Reading a nanobody interface on a DUF2262 domain-containing protein

A tryptophan on a beta strand marks this site on the target, a DUF2262 domain-containing protein. The strands also present a methionine, a histidine and charged side chains, with proline-bearing loops nearby. All structures and binding effects here are computed, not measured.

Target sequence: MARFNFTQDPEEPDLWAAENVPAGDGRPPIHVMIQTDGEEPDSGASKVVKGIIDNLDDHILAAAEFLLDNYSYEHCKKLGIEDDQLLQEETAEAMAEKAVLRALWLFDEDGDGYELWFTLPWDPVHTYDVEFEDGAPVSCSVND

Starting nanobody: EVQLVESGGGLVQAGGSLRLSCVASGISSSLYLMAWYRQPPGNERDWVATIIPDGTYYADSVKGRFTVSRDNAKNTLYLQMNSLEPEDTATYYCWDLLLRIWGQGTLVTVSS

Here is the predicted structure of the unmutated complex.
């Protein structure tokens, strides 16, 4: 993994972000945001981020269970999306293959809580945020 | 505090063109996941277009007429609106999907 280059937001001093963070083979780079108390994220925060990224396959598969709750075949057909671009089976594995991870948001430097933010190829209107506590997903929020 | 500021709205005749701008402040890296919405008078906000790293997406009502783009060096999101129709009359807002913030809006009026 490349070293993380967090930049402090000039308008929100507690917010630090890293762009174009590699997310592993075959995945587009992601945006990483971290909430601090105004100080630069330390090496501990970088280790938390690296640990999540190194285990993304497991995280994404676990998140996919929650993403499925927001999947509607009927809605996708109304948007004109071709059947071969939709889930062939409504399983976590199929959803994990289609969902695109866009961002990681750490609520604090210790990594006690964080979110993985996804887009779905058939839904250009929403982000799908799966909250993790203690390394396990606990909820999914759909945001527009 | 992060802010989005739209500009470029105004009065235009049907068939005309306008380019809207949305300038982001407060986040050195933003414009990653951005969208345009519009609110016709007396109606709810409607999705218009989304730009994300993999591509651009448009509501059916604007496909072929509107183009969303961005210039990261200027921290600015654009909406090019061609072949405007009276039904495009609305206040146009930019939306940051990542930060969940709205701009203040810019009014577009298309006269017949």
């Amino acid at each position: 993994m490349a070293r993380f280059n967090f930049t402090q937001d000039p308008e929100e001093p507690d917010l630090w972000a890293a762009e174009n963070v590699p997310a592993g083979d075959g995945r587009p780079p992601i945006h990483v945001m971290i909430q601090t108390d105004g100080e630069e994220p330390d090496s501990g925060a970088s280790k938390v981020v690296k640990g999540i990224i190194d285990n993304l396959d497991d995280h994404i598969l676990a998140a996919a269970e929650f993403l499925l709750d927001n999947y509607s075949y009927e809605h996708c057909k109304k948007l004109g999306i071709e059947d071969d671009q939709l889930l062939q089976e409504e399983t976590a594995e199929a959803m994990a293959e289609k969902a695109v991870l866009r961002a990681l948001w750490l609520f604090d430097e210790d990594g006690d809580g964080y979110e993985l933010w996804f887009t779905l190829p058939w839904d250009p209107v929403h982000t799908y945020d799966v909250e993790f506590e203690d390394g396990a997903p606990v909820s999914c929020s759909v945001n527009d | 505090e992060v802010q989005l500021v739209e500009s470029g709205g105004g009065l235009v005749q049907a068939g005309g063109s306008l380019r809207l701008s949305c300038v982001a402040s407060g986040i050195s890296s933003s414009l990653y996941l951005m969208a345009w919405y519009r609110q016709p008078p007396g109606n709810e906000r409607d999705w218009v277009a989304t730009i994300i790293p993999d591509g651009t997406y448009y509501a059916d009502s604007v496909k072929g007429r509107f183009t969303v783009s961005r210039d990261n060096a200027k921290n600015t999101l654009y909406l090019q609106m061609n072949s405007l129709e009276p039904e495009d009359t609305a206040t146009y807002y930019c939306w940051d999907l990542l930060l969940r913030i709205w701009g203040q809006g810019t009014l577009v009026t298309v006269s017949s």

Numbering runs sequentially along each chain, without an antibody scheme. Mutations are always in the binder, and each step is made on and compared with the current lead, initially the starting nanobody.

Problem 1. True or false: Asp54Val + Leu97Val costs some predicted binding.

Solution. True, and the loss is large. In the lead, Asp54 of CDR2 forms a salt bridge with target Arg102, and Leu97 of CDR3 rests against target Thr127. Valine removes the charge at one position and shortens the reach at the other. The mutant cannot be placed reliably, and either change could be responsible.

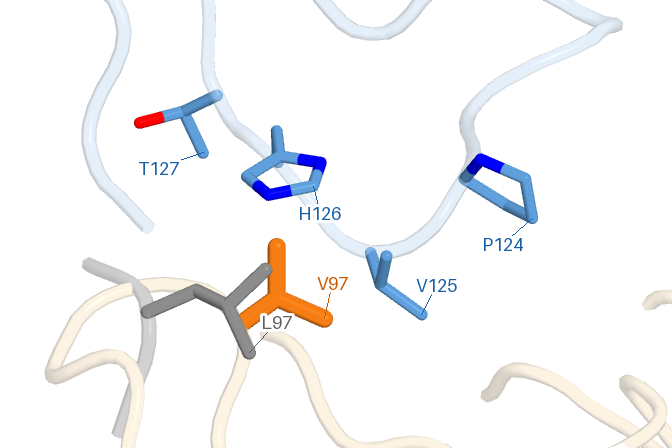
Leu97Val near target Val125 and Thr127, with the old side chain gray, the new one orange and target residues blue. In every panel, a dashed line is a polar contact in that particular model; the description keeps to bonds found in a majority of the models.

Problem 2. Consider Ser28Trp + Leu97Gly. Does it raise, lower or preserve predicted binding?

Solution. It lowers it sharply. Ser28 in CDR1 only grazes target Asp9, while glycine removes the side chain that meets target Thr127. No dependable complex emerges. Both steps so far replace Leu97, which suggests that it matters without isolating it.

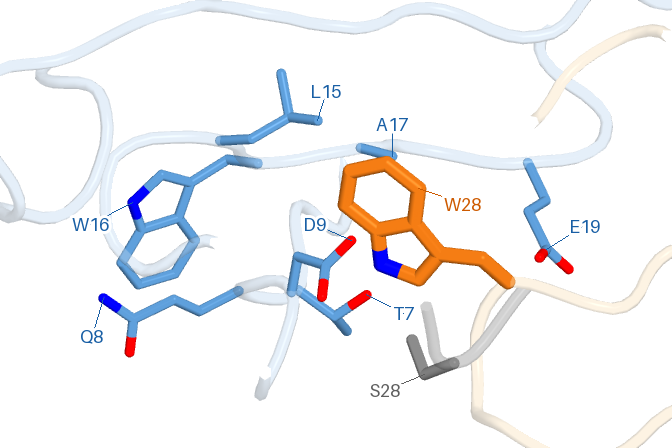
Ser28Trp near target Asp9, Ala17 and Glu19.

Problem 3. True or false: Leu98Ile + Arg100Lys makes a weaker predicted binder.

Solution. False; predicted binding barely shifts, and the lead stays. In CDR3, Ile98 keeps leucine's contacts with target Met33 and Trp117 but loses His31. Lys100 keeps the salt bridge to target Asp129 and contact with Asn143, giving up Trp117 and a hydrogen bond to Thr127. Conserving hydrophobic bulk and positive charge apparently suffices.

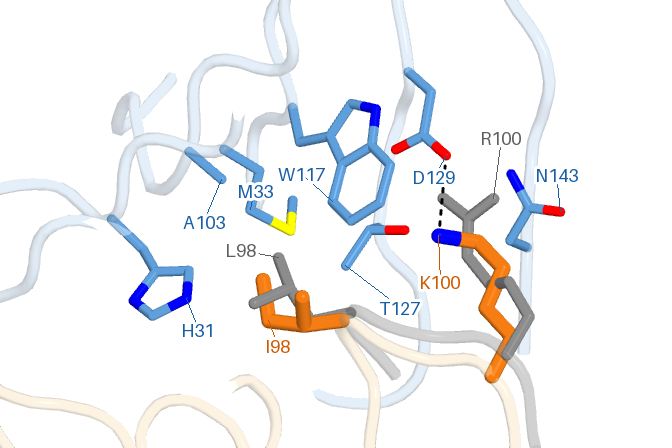
Leu98Ile + Arg100Lys near target Met33, Trp117 and Asp129.

Problem 4. True or false: Leu33Gln + Leu98Val changes predicted binding very little.

Solution. False; it deteriorates greatly. Leu33 in CDR1 normally lies against target Arg102, and Leu98 against target His31, Met33 and Trp117. Making one polar and the other smaller may weaken both patches, but the mutant's placement is too uncertain to tell.

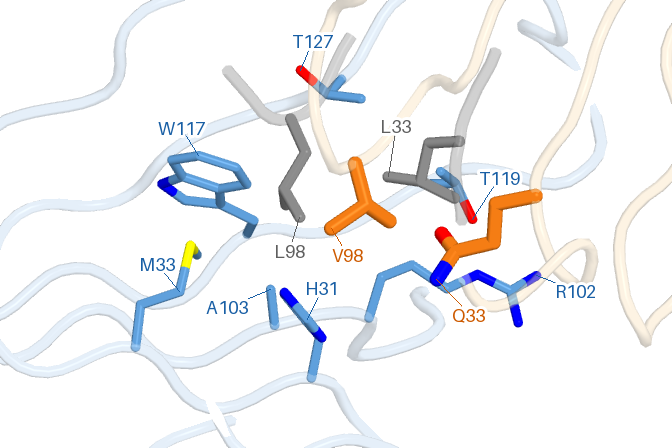
Leu33Gln + Leu98Val near target Met33, Arg102 and Trp117.

Problem 5. Is Ile52Leu likely to hurt the interaction?

Solution. No, it is predicted to help, and this design becomes the current lead. Ile52 in CDR2 hardly reaches target Arg102, whereas leucine settles against it. Moving the branch point outward probably improves the fit at unchanged size.

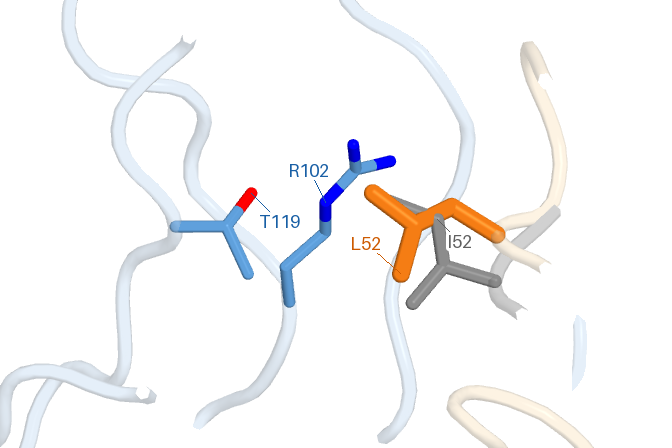
Ile52Leu near target Arg102 and Thr119.

Problem 6. True or false: Tyr57Trp sacrifices some predicted binding.

Solution. False; it is retained, though the mutation is not carried forward. Either ring at this CDR2 position covers target Pro124. New contacts from binder Tyr32 to target Ile30 and binder Leu52 to target Thr119 bring no evident benefit.

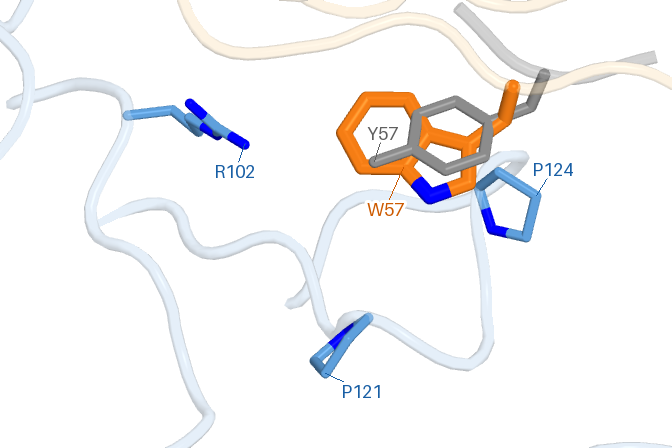
Tyr57Trp near target Pro121 and Pro124.

Problem 7. Consider Thr50Ile + Leu52Trp. Does modelled binding rise, fall or hold?

Solution. It falls. Thr50 in CDR2 hydrogen-bonds to the backbone of target Pro124; isoleucine touches Pro124 and Val125 but cannot make that bond. Trp52 reaches beyond target Arg102 to Thr119 and Pro124, while binder Tyr57 loses that proline. The added bulk seems a poor trade.

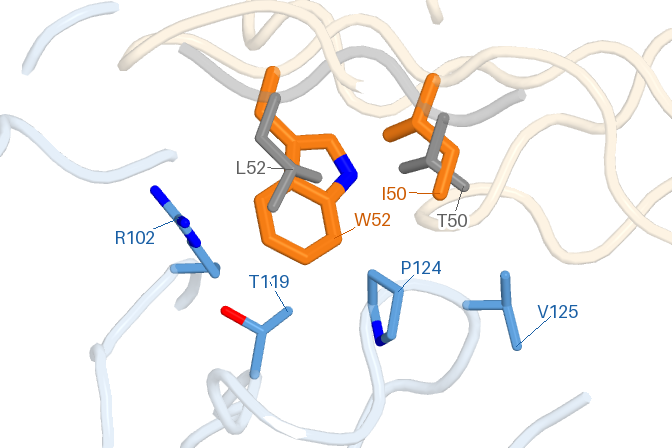
Thr50Ile + Leu52Trp near target Arg102, Thr119 and Pro124.

Problem 8. True or false: Leu97Tyr + Leu98Val weakens predicted binding.

Solution. True, by a wide margin. The two leucines cover target Thr127, His31, Met33 and Trp117, and their replacements yield no trustworthy arrangement. Crowding at 97 or lost reach at 98 could explain it.

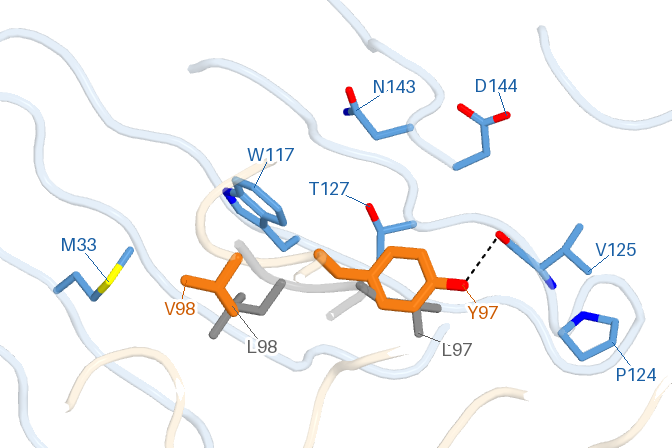
Leu97Tyr + Leu98Val near target Met33, Trp117 and Thr127.

Problem 9. True or false: compared with the current lead, Thr50Met changes computed binding very little.

Solution. False; it deteriorates severely, leaving no reliable complex. Methionine is longer than threonine and lacks the hydroxyl that bonds to the backbone of target Pro124. This single mutation suggests that small size, the hydrogen bond or both matter here.

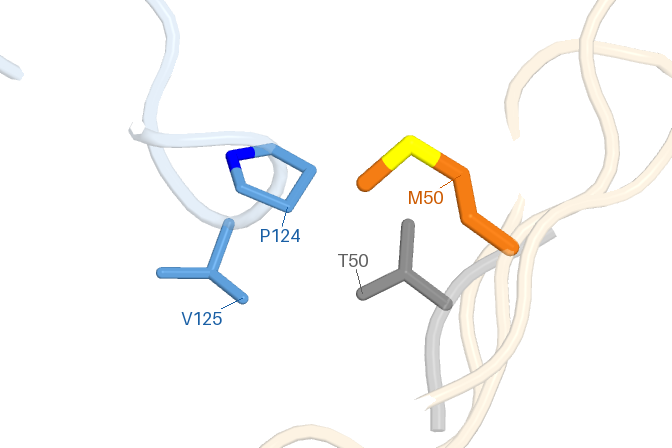
Thr50Met near target Pro124 and Val125.

Problem 10. Is Tyr32Asp + Leu98Ile likely to hurt the interaction?

Solution. Yes, predicted binding drops. Tyr32 in CDR1 hydrogen-bonds to the backbones of target Pro29 and Arg102 and leans on His31 and Arg102; aspartate merely brushes His31. Ile98 again loses His31. Binder Glu1 and Ser28 also lose hydrogen bonds, although Ile27 gains contact with target Asp9. Since step 3 tolerates Ile98, suspicion falls on Asp32 in this setting.

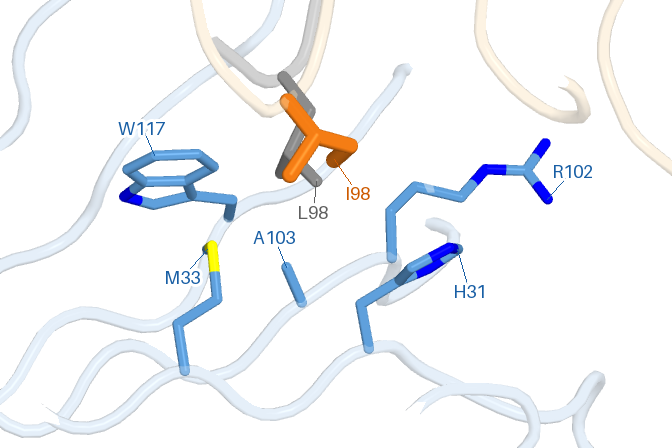
Leu98Ile near target His31, Met33 and Trp117.

Problem 11. True or false: Leu33Ile + Arg100His costs predicted binding.

Solution. True, a great deal. Ile33 still meets target Arg102, and His100 still contacts target Trp117, Thr127 and Asn143, but the salt bridge to Asp129 disappears. Histidine is mostly neutral, so lost charge is a plausible cause, though Ile33 may contribute.

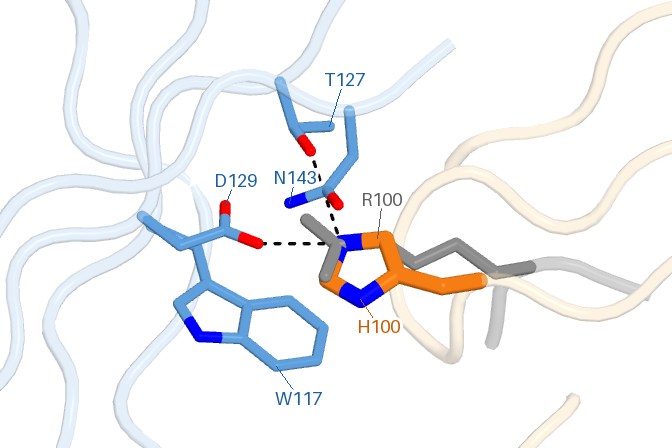
Arg100His near target Trp117, Asp129 and Asn143.

Problem 12. Consider Leu98Arg. Does it raise, lower or preserve expected binding?

Solution. It lowers it drastically, and the binder finds no convincing position. Leucine sits against target His31, Met33 and Trp117, a largely nonpolar patch where burying a long, charged side chain is probably costly.

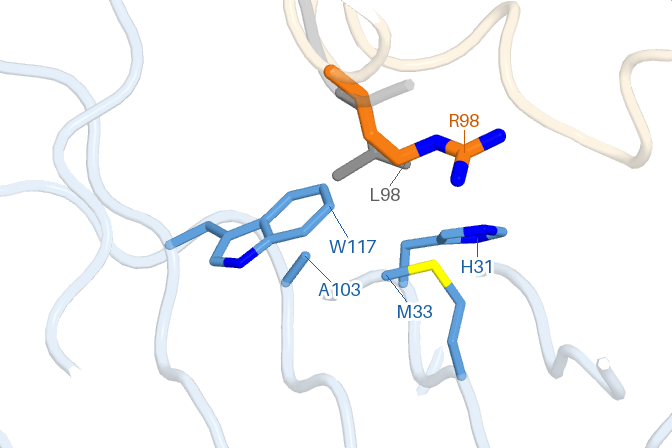
Leu98Arg near target His31, Met33 and Trp117.

Problem 13. True or false: Tyr32Ser + Thr50Leu makes a weaker predicted binder.

Solution. True, far weaker. Ser32 keeps none of tyrosine's contacts. Leu50 touches target Pro124 without the hydrogen bond, and binder Tyr57 again loses that proline. Both mutations remove polar interactions, so both may share the blame.

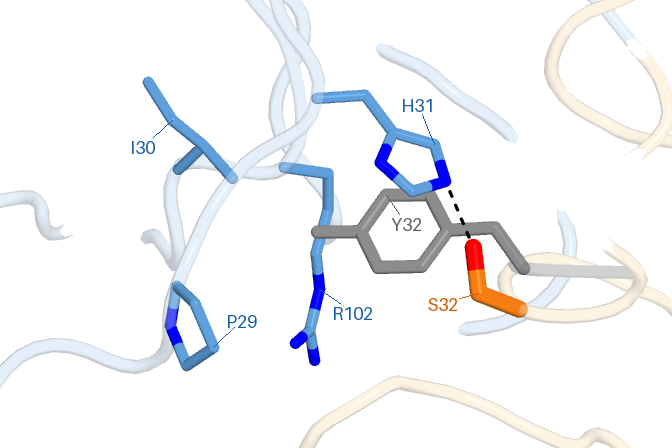
Tyr32Ser near target Pro29, His31 and Arg102.

Problem 14. True or false: Ile27Trp + Ser28Tyr changes predicted binding very little.

Solution. False; it improves, and both CDR1 mutations join the current lead. Ile27 reaches only target Thr7 and Pro10, whereas tryptophan adds Gln8, Asp9, Leu15 and Ala17, hydrogen-bonding to Asp9. Tyr28 trades serine's bond to target Asp9 for contact with Ala17, Glu19 and His31, including a hydrogen bond to His31. Broader coverage apparently outweighs a lost bond from binder Glu1 to target Glu11.

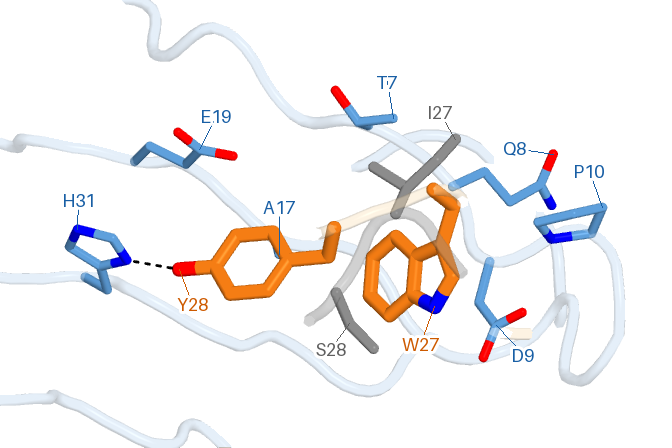
Ile27Trp + Ser28Tyr near target Asp9, Ala17 and His31.

Problem 15. Is Tyr32Asp + Gly55Thr likely to hurt the interaction?

Solution. No, it is predicted to help, and both mutations are kept. Asp32 gives up tyrosine's backbone bonds but now hydrogen-bonds to target His31. Binder Tyr28 gains bonds to the backbones of target Ala18 and Glu19, while Trp27 loses its bond to target Asp9. Position 55 in CDR2 makes no lasting contact before or after, so contacts cannot explain any role it has. The contrast with step 10 may reflect the new aromatic neighbours, but the partner mutation differs too.

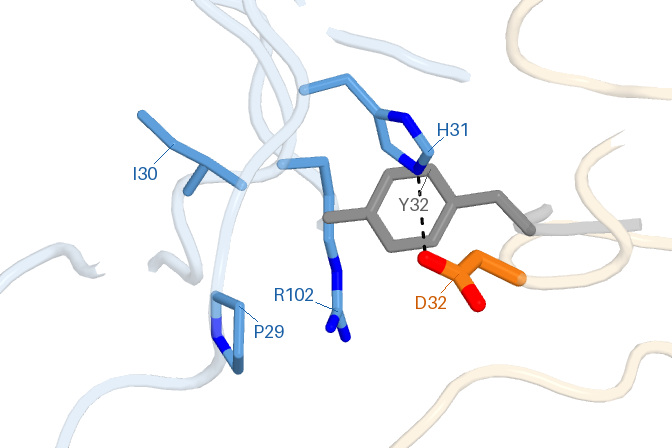
Tyr32Asp near target Pro29, His31 and Arg102.

Problem 16. True or false: Trp27His gives up some modelled binding.

Solution. True. Histidine retains only target Thr7 and Pro10 from tryptophan's broad footprint, and binder Tyr28 loses target Ala18. Binder Glu1 regains its bond to target Glu11, seemingly too little to compensate for the smaller ring.

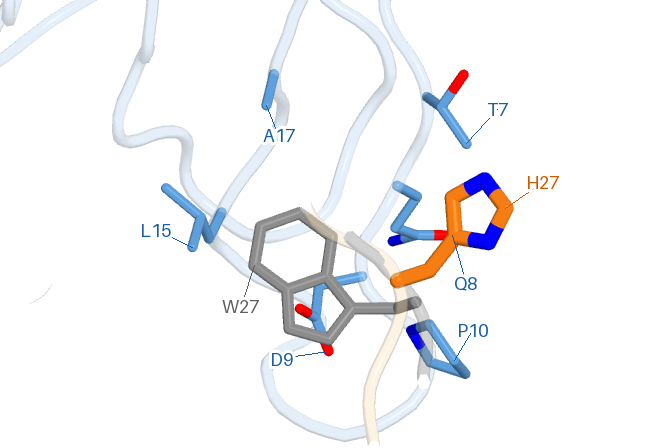
Trp27His near target Thr7, Pro10 and Leu15.

Problem 17. Consider Arg100Trp. Does it raise, lower or preserve predicted binding?

Solution. It lowers it. Tryptophan still lies against target Trp117 and Asn143, but the Asp129 salt bridge and hydrogen bonds to Thr127 and Asn143 vanish. Binder Trp95 also loses target Asp144. Together with steps 3 and 11, this points to positive charge as the useful feature.

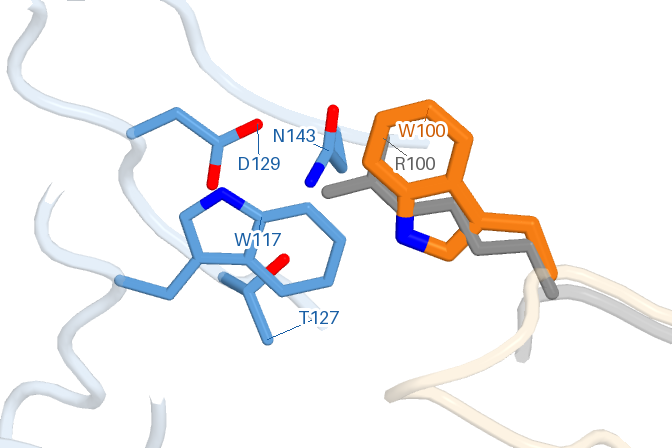
Arg100Trp near target Trp117, Thr127 and Asp129.

Problem 18. True or false: Trp27Ile weakens computed binding.

Solution. True. Restoring isoleucine shrinks the footprint to target Thr7 and Pro10, and binder Tyr28 loses its backbone bonds to target Ala18 and Glu19. This reversal isolates a benefit of Trp27, which may include positioning its neighbour.

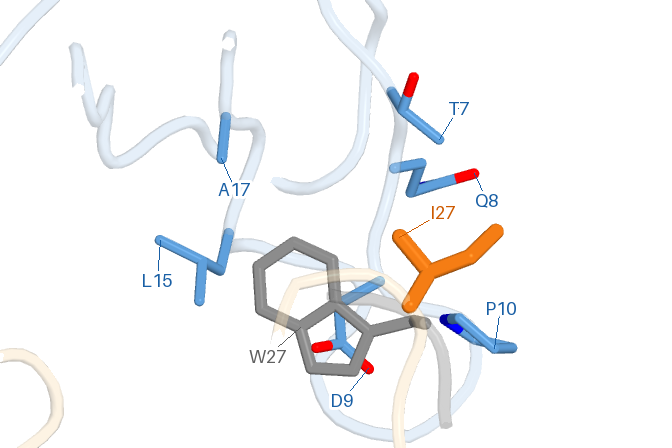
Trp27Ile near target Thr7, Pro10 and Ala17.

The best design comes from step 15 and carries Ile27Trp + Ser28Tyr + Tyr32Asp + Ile52Leu + Gly55Thr. It is predicted to bind far better than the start, with a confidently modelled interface.

Final sequence: EVQLVESGGGLVQAGGSLRLSCVASGWYSSLDLMAWYRQPPGNERDWVATILPDTTYYADSVKGRFTVSRDNAKNTLYLQMNSLEPEDTATYYCWDLLLRIWGQGTLVTVSS

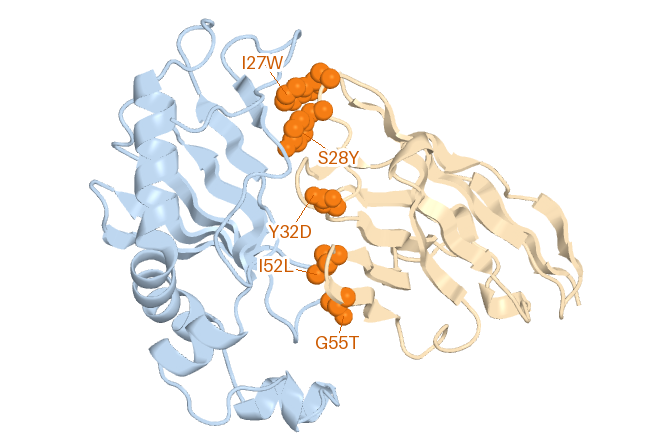
The final complex, with the target pale blue, the binder pale orange and mutated side chains as orange spheres.

In the binder's CDR3, the predictions favor leucine or a similarly sized hydrophobe at 98 against target Met33 and Trp117, and a positive charge at 100 facing target Asp129. Leu97 appears worth keeping, as do Leu33 and Asp54 beside target Arg102, though none is tested alone. In CDR2 they favor a small hydrogen-bond donor at 50 and an aromatic ring at 57 for target Pro124, with leucine at 52 against target Arg102.

In CDR1 they favor tryptophan at 27 across the target's Thr7 to Pro10 loop, accompanied by Tyr28 near target His31. Asp32 is favored only alongside these rings and Thr55. The changes they discourage are smaller side chains at 27, larger nonpolar ones at 50, arginine at 98 and loss of the charge at 100.